Q: The target is a minor tail protein: MMTLSEVLEHVGGKVVYRAPHVADDQPGEEGVITGASSIYAFVRFGADVGSMATPAENLTLVAPPVEEPEPES

The starting nanobody, numbered sequentially, is: QVQLQESGGGLEQPGGSLRLSCATSGVTVSRYAVGWYRQAPGKQRELVATFFHLNHTRYADFVEGRFTISRDNAKNTVYLQMNGLRPEDTAVYYCHALRLDGETGTELDYWGQGTQVTVSS

Here is the predicted structure of the unmutated complex.
Amino acid sequence: MMTLSEVLEHVGGKVVYRAPHVADDQPGEEGVITGASSIYAFVRFGADVGSMATPAENLTLVAPPVEEPEPES
Amino acid sequence: QVQLQESGGGLEQPGGSLRLSCATSGVTVSRYAVGWYRQAPGKQRELVATFFHLNHTRYADFVEGRFTISRDNAKNTVYLQMNGLRPEDTAVYYCHALRLDGETGTELDYWGQGTQVTVSS
């Protein structure tokens, strides 16, 4: 369970998203934090090029951000 | 071109039901958090319900189990089923879609033009 402040401090970090209706013993969905709005985290899941608005409280940090490679400008 | 078009509003009696639709084009609705907001005259716009990734739904406390948000990916449409309507539910209801664009890194946030819901007192 993360706060928006924690999300913003960990942009690039790996998280697991769990919807509340999913049983606790089921795997969540892994994604990468890409930012936050005023009320939601943005998380990139799978091969999507964009990010989904996701409640921060449903995220668990799995790995901290690594130093990101330079994107092609 | 991105468009969100609400429909299904109207006049209803207390205790009645309405189903609002938010038809979307120019986007894949399953890639967005899609929410319903409402605004009554003289009040601030307030969140009613949101449909998130993995079929995660959230509702404002005032909904009290009366409304259900749903999504039909094949029709690219989000719905709000409103039951047990009360006069205080009278408002313009807006559809809102939110995502972070991977190409520009900017928030993509789109609003419909609204549909009026009126519940007689």

A: All structures and binding outcomes here are computed predictions, not measurements.

Q: With the starting nanobody as the template, what does R99L do?

A: Predicted binding is weaker. In CDR3, R99 forms a salt bridge with target D48 and rests against target G50. The candidate cannot be placed reliably, but losing that charge pair is a likely cause.

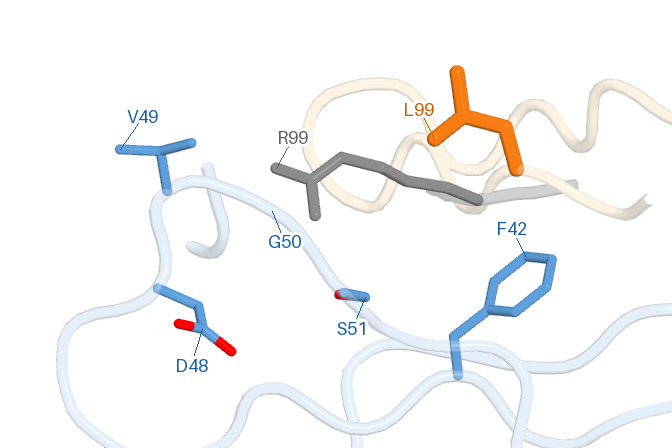
R99L near target D48 and G50, with the old side chain gray, the new one orange and target residues blue. Throughout, dashed lines are the polar contacts of just the one model drawn; the text follows the consensus of the predictions, so the two can differ.

Q: What about N55M+L98E+R99K?

A: It ranks lower, and its pose is uncertain. In the template, N55 only grazes target H21, while L98 sits against target Y40, F42 and A53. Glutamate probably suits that hydrophobic patch poorly, and lysine may not reproduce arginine's bridge to target D48, but the effects cannot be separated.

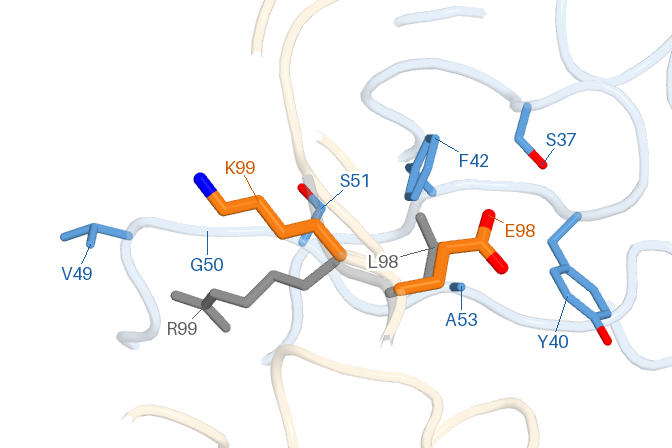
L98E+R99K, laid onto the template's pose, near target Y40, F42, G50 and A53.

Q: How does T50I+F52Y fare in CDR2?

A: It comes out behind in the prediction. Template T50 hydrogen-bonds to target Y40, and F52 lies against target Y40 and P55. One position loses a hydroxyl and the other gains one, but without a dependable pose, neither can be blamed.

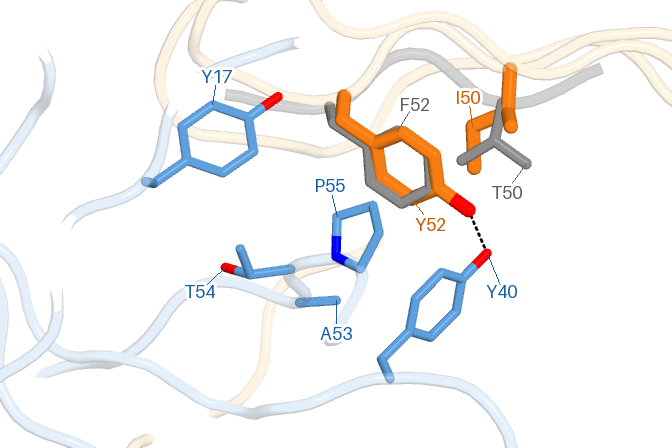
T50I+F52Y beside target Y40, A53 and P55.

Q: And T50I+R58E+E103Y?

A: Predicted affinity increases, and this candidate becomes the template. I50 trades the hydrogen bond to target Y40 for nonpolar contact, and target A53 now meets binder F52 instead of binder A33. Y103 has no stable contact. R58E turns a salt bridge with target E57 into a close pairing of negative charges, which should be unfavorable. Better hydrophobic packing may outweigh that, though no replacement is isolated.

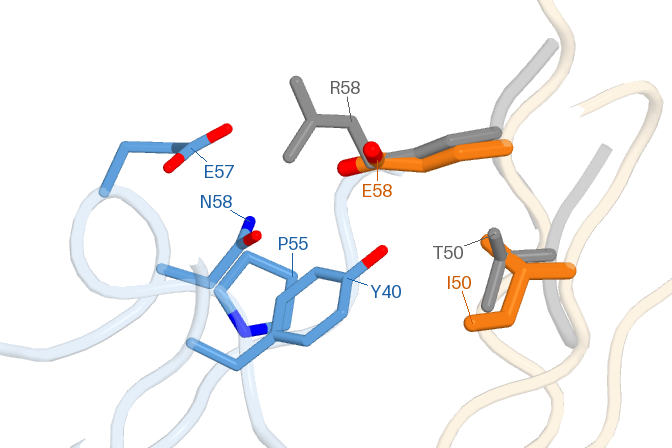
T50I+R58E with target Y40 and E57.

Q: What happens with H53R+D109N?

A: The candidate ranks higher, and both replacements carry forward. In CDR2, R53 keeps histidine's backbone hydrogen bond to target Y17 and its contacts with target Y17, E29, F45 and M52, while the hydrogen bond to E29 becomes a salt bridge. That pairing plausibly explains the gain, since binder N109 has no lasting contact and binder R31 loses its packing against target D48.

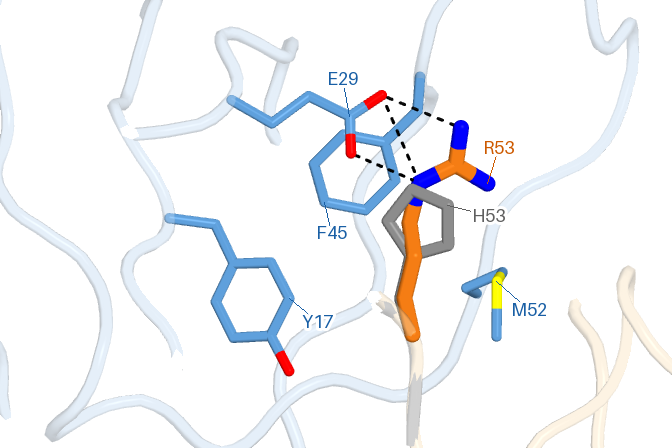
H53R among target Y17, E29, F45 and M52.

Q: What does the neighboring L54N do alone?

A: Predicted binding is stronger, so N54 joins the template. It gives up leucine's contacts with target Y17 and A19 but retains the backbone hydrogen bond to target H21, and binder H56 now reaches target N58. A smaller, polar residue may let CDR2 settle more comfortably.

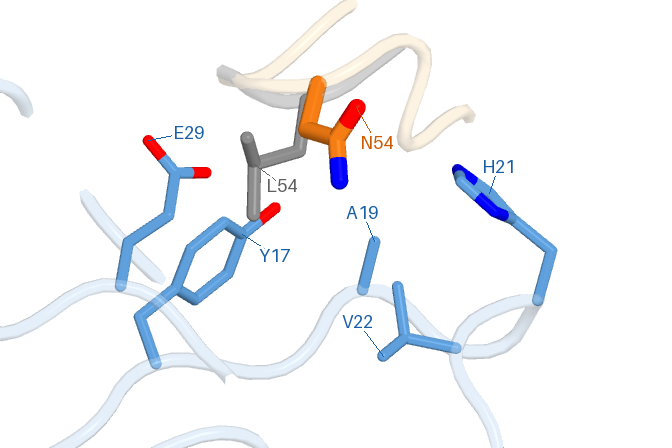
L54N near target Y17, A19 and H21.

Q: And T106E, in CDR3?

A: The ranking is essentially unchanged, and the template keeps T106. Neither threonine nor glutamate engages the target consistently. Binder H56 loses touch with target N58, suggesting that this contact alone counts for little.

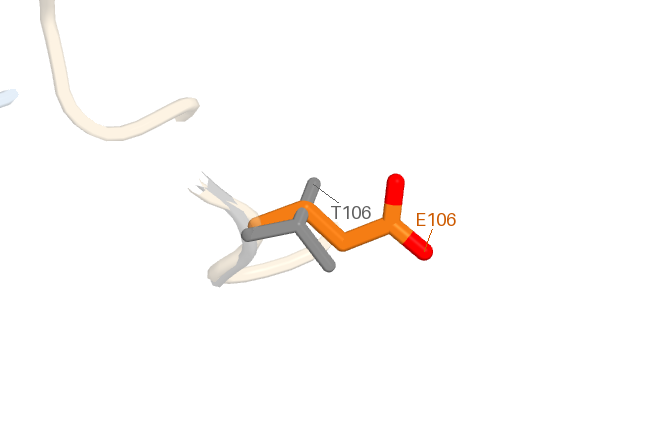
T106E, with no target residue close enough to draw.

Q: What comes of restoring starting residues with R53H+N54L+Y103E?

A: Predicted affinity decreases sharply. H53 has a hydrogen bond to target E29 in place of the salt bridge, and L54 leans on target Y17 and E29. Y103 has come to rest against target V49 in the current template, and glutamate loses that contact. The drop fits the earlier gains in CDR2, though each replacement's share is unknown.

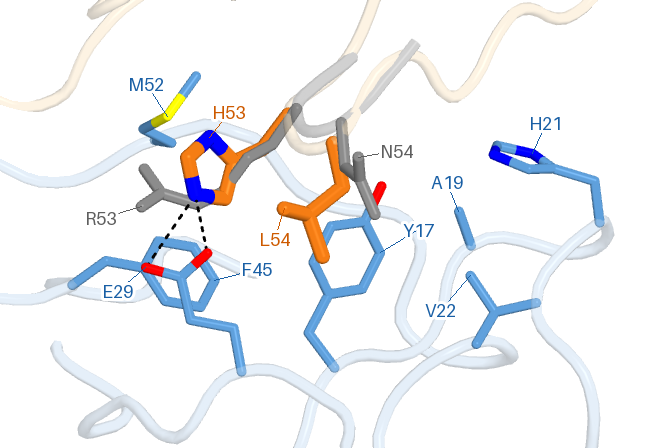
R53H+N54L with target Y17, H21 and E29.

Q: How about L98T+G102R+Y103W?

A: It ranks far lower. T98 only skims target F42 and A53 and no longer reaches target Y40. R102 meets target V49, while W103 does not. Binder R99 also loses its bridge to target D48, and binder L100 its packing against target S51. Shrinking the hydrophobic side chain at 98 may loosen CDR3, although the other replacements could contribute.

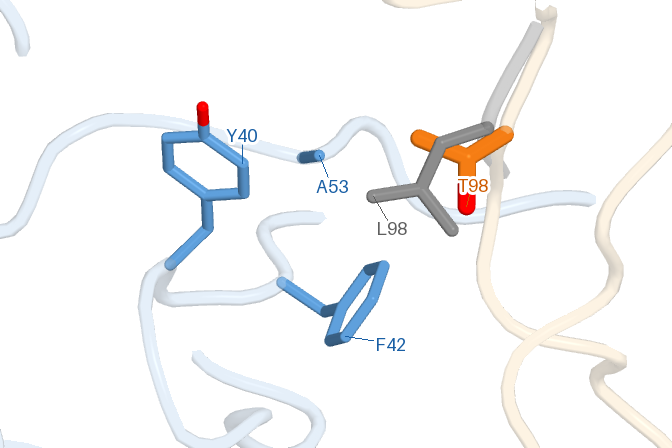
L98T facing target Y40, F42 and A53.

Q: What does R53H+Y103L give?

A: Predicted binding is much weaker. Histidine again preserves the surrounding contacts without the salt bridge to target E29, and L103 fails to hold target V49. Binder N54 stays this time, so the result points to R53, Y103 or both as important.

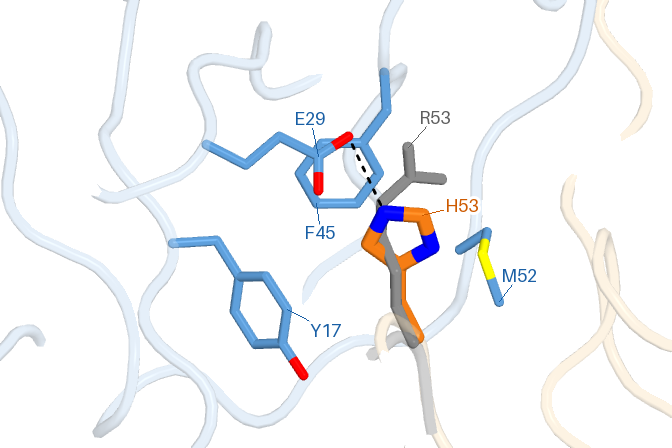
R53H beside target Y17, E29, F45 and M52.

Q: And L100T+Y103F?

A: This candidate comes out behind in the prediction. T100 keeps the contacts with target F42 and S51, including the main-chain pairing with S51, and adds a hydrogen bond to that residue's backbone. F103 loses target V49. The extra bond apparently cannot offset a smaller hydrophobic surface at 100, the missing tyrosine hydroxyl at 103, or both.

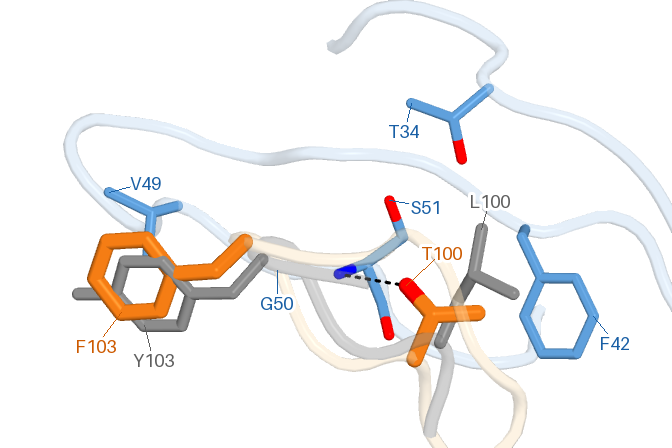
L100T+Y103F near target F42, V49 and S51.

Q: Where does F52L+L100Y+G102N land?

A: It ranks much lower. Y100 retains leucine's contacts and adds target T34, while N102 gains hydrogen bonds to target V49 and S51. L52, however, keeps only target P55, losing target Y40 and A53. Removing that aromatic ring may cost more than the new CDR3 contacts provide.

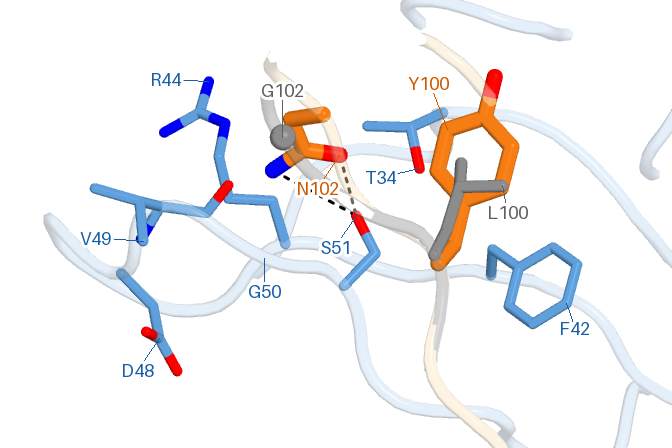
L100Y+G102N with target T34, F42, V49 and S51.

Q: What about F52T by itself?

A: Predicted affinity decreases steeply, and no reliable pose emerges. Phenylalanine spans target Y40, A53 and P55, a largely nonpolar surface that small, polar threonine probably cannot cover. Here the loss traces to binder position 52 alone.

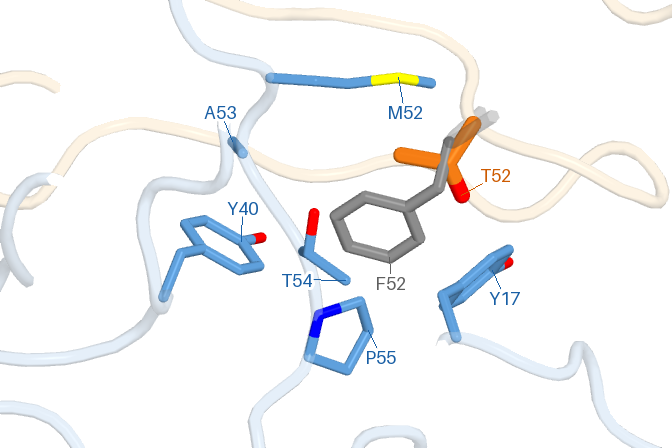
F52T facing target Y40, A53 and P55.

Q: How does A33G+G102R compare?

A: It falls far behind in the prediction. In CDR1, A33 brushes target M52 and A53, and glycine loses even that. Meanwhile R102 contacts target V49, and binder L100 gains target T34. The contacts do not explain so large a drop; adding one glycine and removing another might alter the loops' shapes.

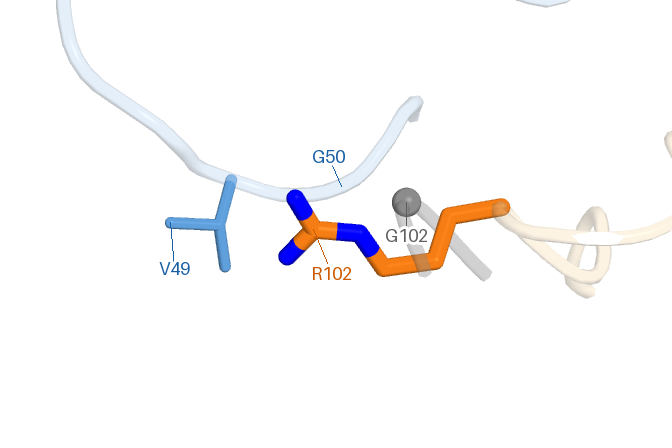
G102R beside target V49 and G50.

Q: And N54L+R99G?

A: Predicted binding is far weaker, with no trustworthy placement. The candidate undoes the favorable replacement at 54, next to target H21, and removes the arginine that pairs with target D48. Given the earlier single replacements at these positions, both probably hurt.

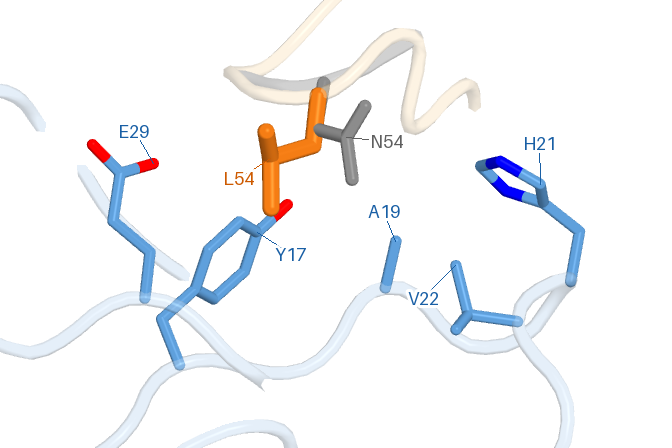
N54L near target Y17, A19 and H21.

Q: What is the outcome for F52V+N54H+L98Y?

A: It ranks far lower, and the pose is too uncertain to read new contacts. Valine may be too small to cover target Y40, A53 and P55, while tyrosine may crowd target Y40 and F42. The effect of histidine near target H21 cannot be separated out.

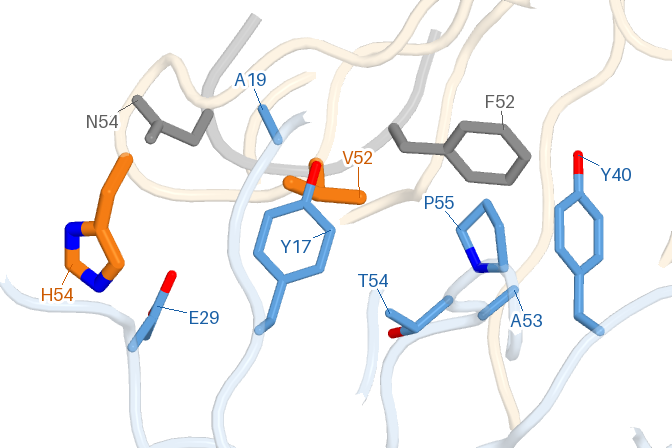
F52V+N54H with target Y17, Y40, A53 and P55.

Q: Which design is best overall?

A: The template carrying T50I+H53R+L54N+R58E+E103Y+D109N ranks far higher than the start and has a confidently predicted interface. Its sequence is: QVQLQESGGGLEQPGGSLRLSCATSGVTVSRYAVGWYRQAPGKQRELVAIFFRNNHTEYADFVEGRFTISRDNAKNTVYLQMNGLRPEDTAVYYCHALRLDGYTGTELNYWGQGTQVTVSS

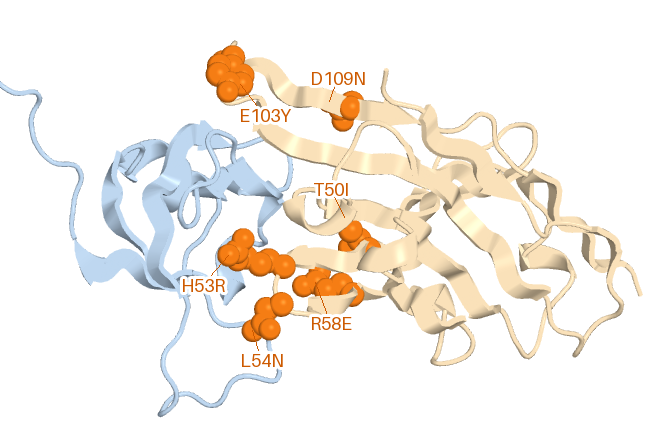
The whole final complex, with the target pale blue, the binder pale orange and side chains that differ from the start as orange spheres.

Q: What does this target want from a binder?

A: The predictions favor hydrophobic cover over target Y40, F42, A53 and P55, supplied by the binder's aromatic F52 and aliphatic I50, L98 and L100. They also favor arginines at binder positions 53 and 99, paired with target E29 and D48. Asparagine is preferred over leucine at binder position 54, while support for Y103 against target V49 comes only from combined replacements. Hydrogen bonds involving the backbone tie binder positions 53, 54 and 100 to target Y17, H21 and S51. Binder E58 and N109 are carried along without evidence that they help.

The predicted rankings argue against shrinking binder F52, putting polar residues at 98 or removing either arginine, and extra hydrogen bonds from CDR3 do not rescue candidates that give up hydrophobic contact.